# Substitutions in a minibinder against a baseplate wedge subunit

The starting design is a 65-residue minibinder with two helices, set against a baseplate wedge subunit, or possibly one domain of it. All structures and binding effects here are computed, and however plausible, none has been measured.

Target sequence: MALFFEQFPKIAYDISGNKNFKLVTDIFRRIKIRSSVADNVSLFSNYDVPSGETPETTSFKHFGTTDYHWIILMTNNVTDRYYDWPLNEQDFEAFVKSKYSNPGAVHHYEITQSSGSTTSNGPFDYSHKIEVNSTETGAEAVSNYEYERRLQDEKRNIKLLDPNYLPLFLEEFEKLTRE

Starting design: SKIEKEIDKLDMRLIRVFLVYMALVYFYNLGAKKYKKKIEKLEKRMKEIMKELEKLDKEYEKELQ

Co-folded model of the target and the binder:
């Protein structure tokens, strides 16, 4: 699953066609800068979804009620909870066994490659993995099972709206959607 | 300072508008096409807020010098 905040500017641009990609990108940048200031509450917090946890359970733990699970789905662009939400362990095991004849077989080979940092404005990213041939020096095999586990682990990393912003959001949303 | 307080006020308004904008875009993509005009109105509002924040940011930078 691609990171929502990287894709949202493109999604919004497609709706209006008013070249709002820059506007939305600038707003995300500002919100990110604001959250790095000491006394400001971050708009979103990072959360690692435990195995088997549902959107309703996450909502209860974070907001004190199951009723706001749709906000969690919305802020993470989960449009189909069966496919976009992390699988529990039992369903993951069944998924891998149904997709691959041999989950333990090699999916691909990889090495870790360093990349440079961004300049003054972004976090550093000095390493990432690239797919290589099995003959490449330092190549390490990645099984079908391990590959699929990594994809699931990426889905577990979600953003949660800080509860302090919930009343403000709900009040405005209700007004704008009231018929 | 006065500038800092105004920036905080506009930032909170921007966040509120932006969150509703995100929600309307989400439902629009699920099929609620009726929100297109409301999405466009929120885009205008966000542009206005961002312009004012940019102005205040420059004034604040001068205050710090």
């Amino acid at each position: 699953m691609a990171l929502f905040f990287e894709q949202f500017p493109k999604i919004a641009y497609d709706i209006s066609g008013n070249k709002n990609f820059k506007l939305v990108t600038d707003i995300f940048r500002r919100i990110k800068i604001r959250s790095s200031v000491a006394d400001n509450v971050s708009l979103f917090s990072n959360y690692d979804v435990p195995s088997g946890e549902t959107p309703e359970t996450t909502s209860f733990k974070h907001f004190g009620t199951t009723d706001y699970h749709w906000i969690i789905l919305m802020t993470n662009n989960v449009t189909d909870r069966y496919y976009d939400w992390p699988l529990n362990e039992q369903d993951f095991e069944a998924f891998v066994k149904s997709k691959y004849s041999n989950p333990g077989a090699v999916h691909h080979y990889e090495i870790t490659q360093s990349s440079g940092s961004t300049t003054s404005n972004g976090p550093f990213d000095y390493s990432h993995k690239i797919e290589v041939n099995s003959t490449e020096t330092g190549a390490e095999a990645v099984s079908n099972y391990e590959y699929e586990r990594r994809l699931q682990d990426e889905k577990r990393n979600i953003k949660l709206l800080d509860p302090n912003y919930l009343p403000l959001f709900l009040e405005e949303f209700e007004k704008l959607t009231r018929e | 300072s006065k500038i800092e307080k105004e920036i905080d006020k506009l930032d909170m308004r921007l966040i509120r508008v932006f969150l509703v904008y995100m929600a309307l875009v989400y439902f629009y993509n699920l099929g609620a096409k009726k929100y297109k005009k409301k999405i466009e109105k929120l885009e205008k509002r966000m542009k206005e807020i961002m312009k004012e924040l940019e102005k205040l940011d420059k004034e604040y930078e001068k205050e710090l010098q």

The binder's first helix supplies most of the interface. Its F18 lies against target I27 and F28, its L19, V20 and A23 meet target F169, and its Y26 reaches the target loop at N77 to T79. Binder D8 and D11 form salt bridges with target R34. The second helix adds contacts around target L23 and L176.

## 1. D8P and F18Y

This mutant is predicted to be tolerated, ranking about level with the start, which is retained. Proline gives up the salt bridge to target R34, while tyrosine keeps target I27 and F28 but loses F8, V24 and I31. Those lost contacts appear dispensable in this setting.

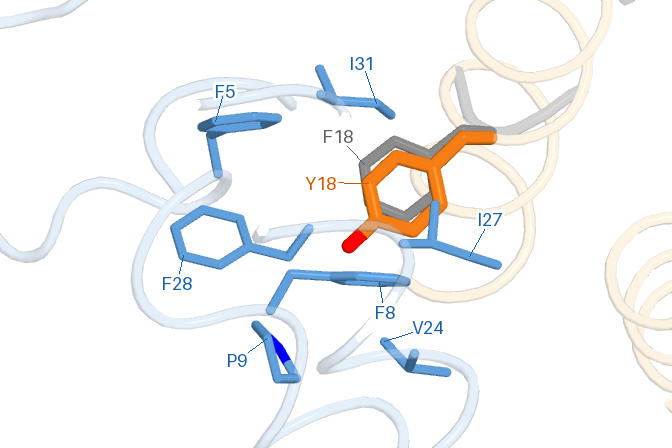
F18Y beside target F8, I27 and F28, with the old side chain gray, the new one orange and target residues blue. Each close-up shows one of several predicted models, with close polar atoms joined by dashes; only those that persist from model to model count as bonds in the text.

## 2. L19I and M22E

The predicted effect of this pair is negative. Isoleucine at 19 keeps target F169 but loses L43 and L161. Glutamate at 22 lies against target F5 and F8, where methionine met F4 and F8. A charge among aromatic rings is probably costly, although the reduced packing at 19 may also matter.

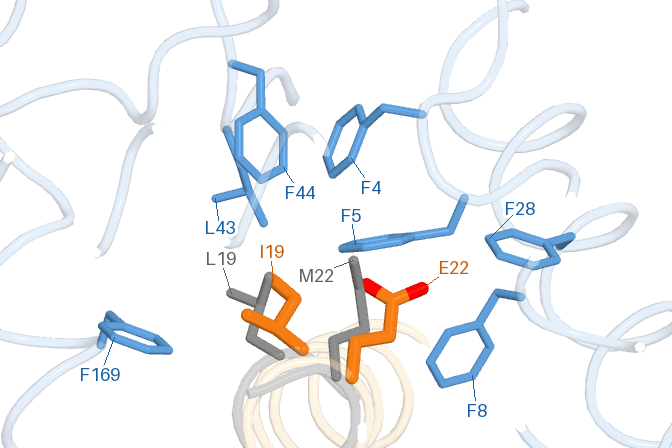
M22E and L19I with target F4, F5, F8, L43 and F169.

## 3. D11E and E54D

The mutant is a better predicted binder and becomes the best design so far. The longer glutamate preserves both salt bridges, to target R30 and R34, and binder M12 gains contact with R34. Neither residue at 54 touches the target consistently. With so little changed, the contacts do not clearly explain the gain.

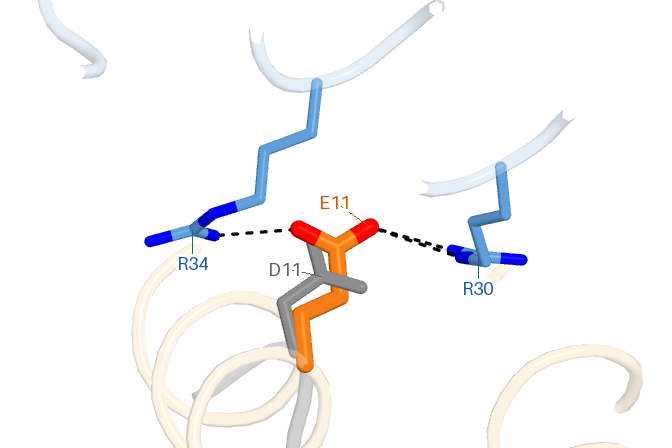
D11E with target R30 and R34.

## 4. V20H and K38H

These substitutions are predicted to be severely damaging. Binder V20 sits among target F169, E172, F173 and L176, whereas histidine leaves that site for K175 and E179. At 38, a hydrogen bond to the backbone of target L176 gives way to one with E179. The new polar contacts seem a poor exchange for valine's hydrophobic fit.

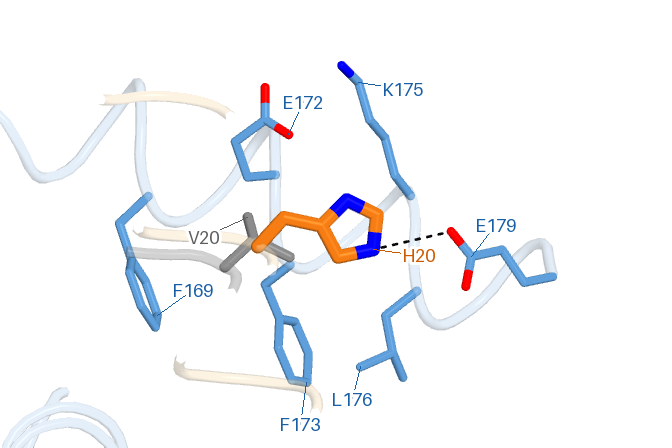
V20H with target F169, F173, K175, L176 and E179.

## 5. I15E and F18H

This mutant scores below the best design so far. Glutamate at 15 gains a salt bridge with target R34 but loses Y165, and histidine at 18 keeps target I27, F28 and I31 while losing F8 and V24. Both bring polar groups onto a largely hydrophobic surface, which may outweigh the added ion pair.

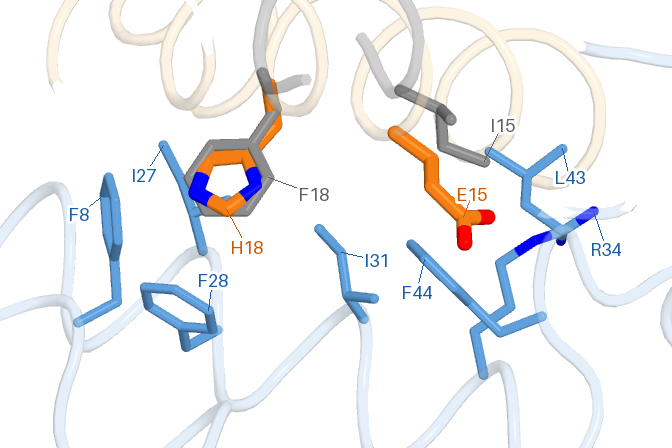
F18H and I15E with target I27, F28, I31, R34 and L43.

## 6. D8T and L30E

The pair is computed to be strongly unfavorable. Threonine touches target R34 without a salt bridge, and glutamate at 30 only grazes target T79, against which leucine rested. Binder Y26 also loses target N77. Because losing that salt bridge was tolerated in the first mutant, L30E is the likelier cause.

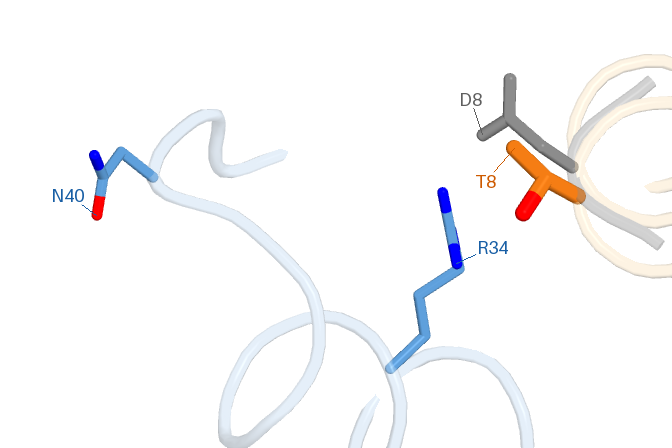
D8T with target R34 and N40.

## 7. V17L and L53I

Here the predicted effect is positive, and the mutant becomes the best design so far, carrying D11E and E54D with it. Leucine at 17 reaches target E172, where valine had no steady partner, while isoleucine at 53 gives up target R30. Binder M22 also gains target F44. Leucine's reach and greater helix propensity could both help, but the two substitutions are not tested apart.

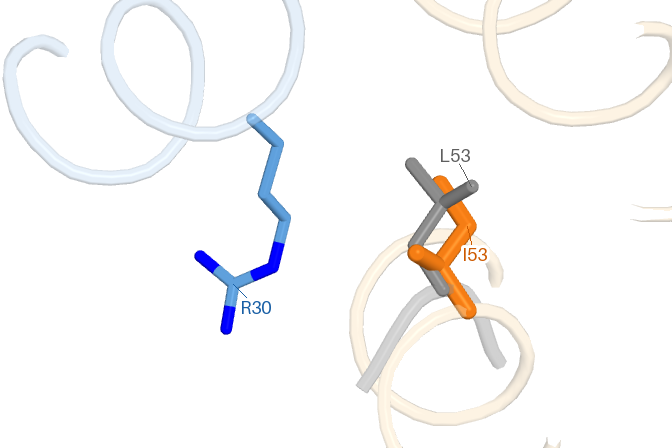
L53I with target R30.

## 8. F18M and L19V

The result is a poorer predicted binder, with a shifted pose. Methionine at 18 loses target I27 and picks up F5, F8 and T25. Valine at 19 loses target L161 and meets F8 and L43, while binder E11 loses its salt bridge to target R34. As with L19I, a β-branched residue misses L161, suggesting that leucine's shape suits this site.

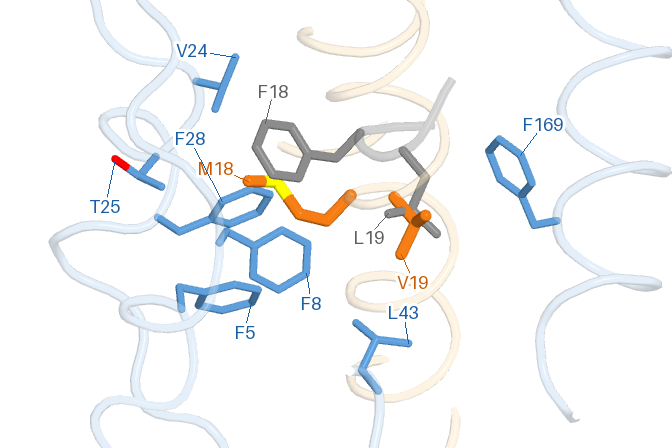
F18M and L19V with target F5, F8, F28, L43 and F169.

## 9. Y26M and K38V

This mutant scores far below the best design so far. Binder Y26 contacts target I11, L73, M74 and N77 to T79, and hydrogen-bonds to the backbone of V78. In the altered pose, methionine meets target F4 and F44 instead. Valine at 38 touches target L176 but cannot supply lysine's hydrogen bond. Losing either backbone bond could help unseat the binder.

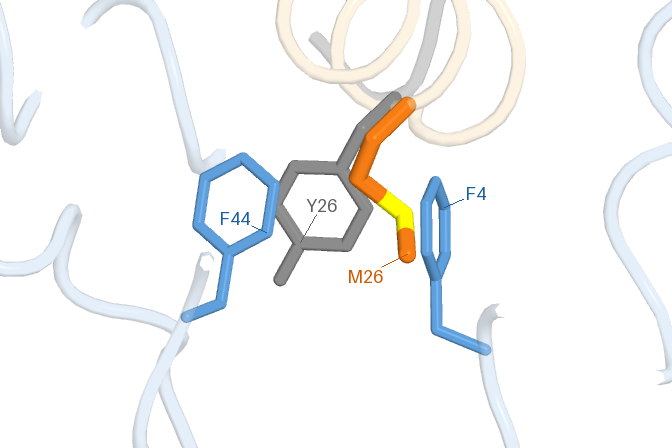
Y26M with target F4 and F44, the old binder laid onto the new pose.

## 10. Y26D and D54Y

The predicted effect is strongly negative, and no reliable pose emerges. Binder D54 only brushes target R30, so suspicion falls mainly on position 26. Aspartate is short and charged, and presumably cannot replace a ring lying against target L73 and M74.

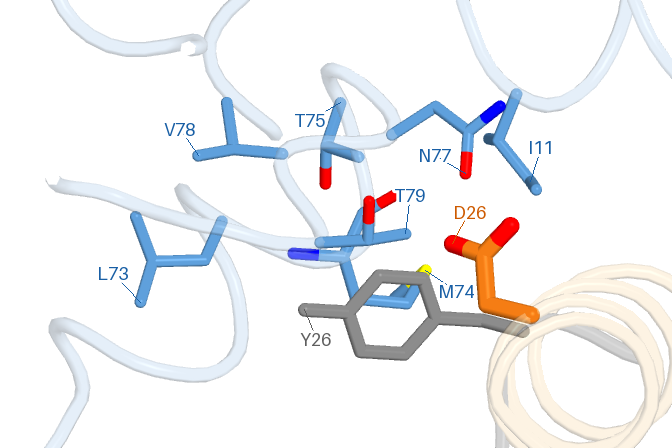
Y26D with target L73, M74, N77 and V78, the mutant laid onto the earlier design's pose.

## 11. M12K and M50K

The two lysines are computed to be unfavorable. Binder M12 makes only light contact with target Y165 and L168, and its replacement brings a positive charge near target R34. At 50, lysine keeps target D26 but loses I27. The salt bridge from binder R16 to target E172 also disappears. Repulsion and lost packing are both plausible causes.

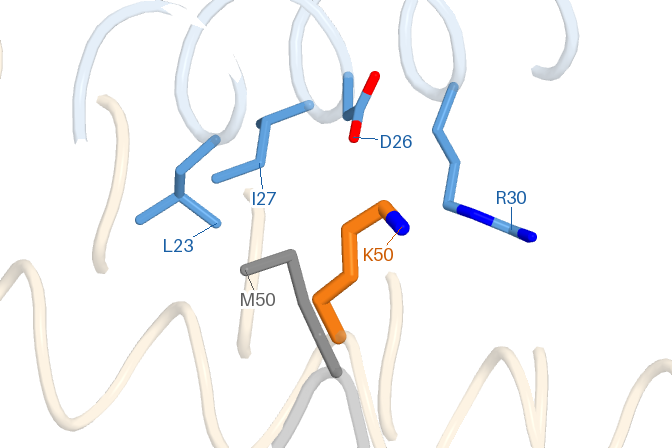
M50K with target L23, D26, I27 and R30.

## 12. A23V and Y26L

This combination is predicted to be highly damaging, and the binder cannot be placed with confidence. Binder A23 fits against target M74, F169 and F173, where valine may be too bulky. Leucine at 26 remains hydrophobic but lacks tyrosine's ring and hydroxyl.

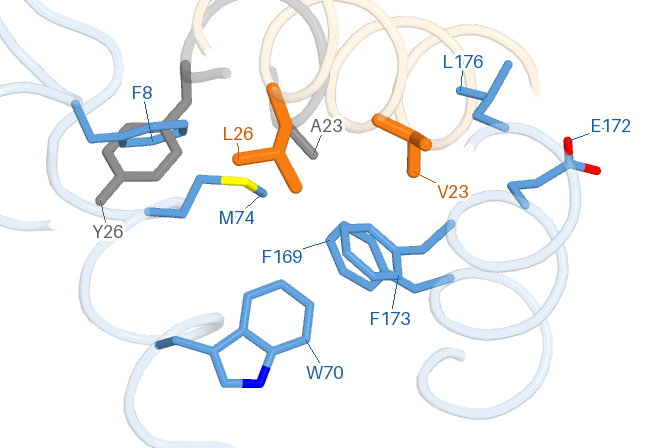
Y26L and A23V with target W70, M74, F169 and F173.

## 13. E11M and A23K

The mutant is a much poorer predicted binder, again without a dependable pose. Methionine cannot form the salt bridge that binder E11 makes with target R34. Lysine at 23 would put a long, charged chain into alanine's hydrophobic site, consistent with there being little room.

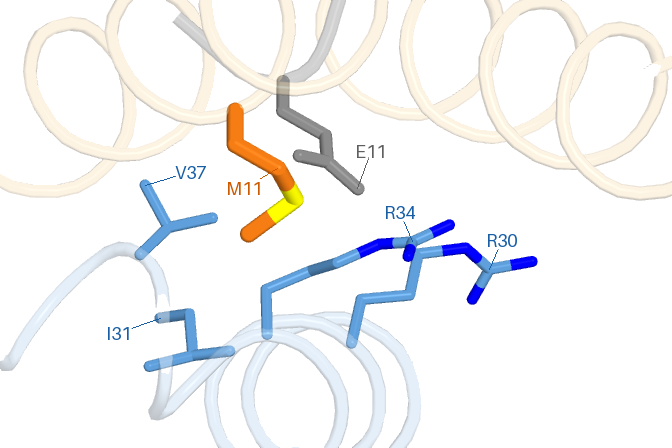
E11M with target R30, I31 and R34.

## 14. L14I and Y26Q

This pair scores far below the best design so far. Isoleucine at 14 keeps leucine's contact with target I27. Glutamine at 26 hydrogen-bonds to target N77 but loses tyrosine's packing and its bond to V78. Since the contact at 14 is preserved, the tyrosine is probably the main loss.

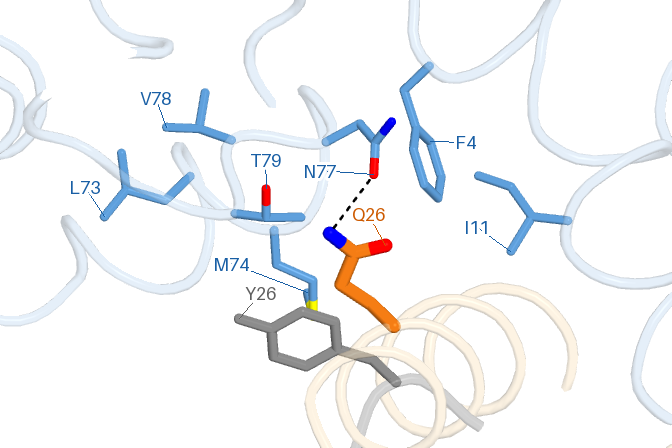
Y26Q with target L73, M74, N77, V78 and T79.

## 15. F18Y and K38R

The substitutions are computed to be unfavorable, and the pose moves. Tyrosine trades target I27 for F5 and F8, while arginine keeps the backbone bond to target L176 and adds one to E179. Binder E11 loses its salt bridge to target R34. F18Y was tolerated earlier, so K38R or the changed background may be responsible.

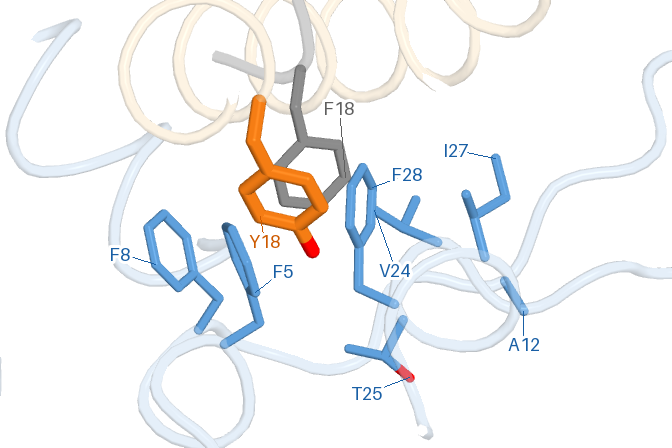
F18Y with target F5, F8, V24, I27 and F28.

## What the predictions favor

The best design overall is mutant 7, which carries D11E, V17L, L53I and E54D. It is a far better predicted binder than the start, with a confidently modelled interface.

Final design: SKIEKEIDKLEMRLIRLFLVYMALVYFYNLGAKKYKKKIEKLEKRMKEIMKEIDKLDKEYEKELQ

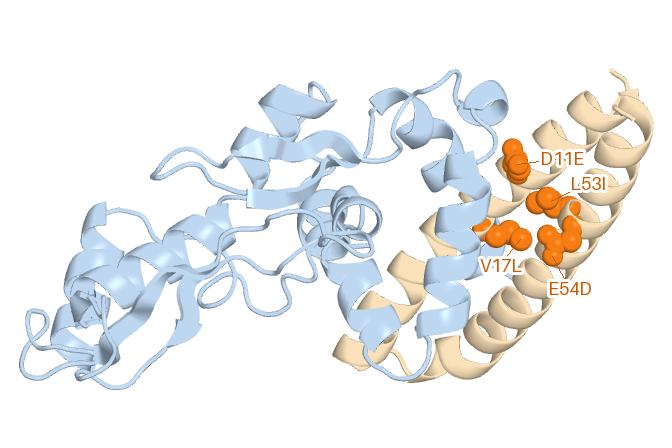
The final complex, with the target pale blue, the binder pale orange and side chains that differ from the start as orange spheres.

Because substitutions come in pairs, single-position preferences are inferences. The predictions favor a hydrophobic core on the binder's first helix: isoleucine at 15, phenylalanine at 18, leucine at 19, valine at 20, methionine at 22 and a small alanine at 23. Tyrosine at 26 has the strongest support, since every mutant lacking it is predicted to be far worse. Its ring covers target L73 and M74, and it hydrogen-bonds to the V78 backbone.

Around this core, the predictions favor binder E11 facing target R34, L17 against target E172, L30 on target T79, K38 at the target L176 backbone and M50 on target I27. They argue against charged or strongly polar residues in the core, bulk at 23, β-branching at 19 and positive charge near target R34.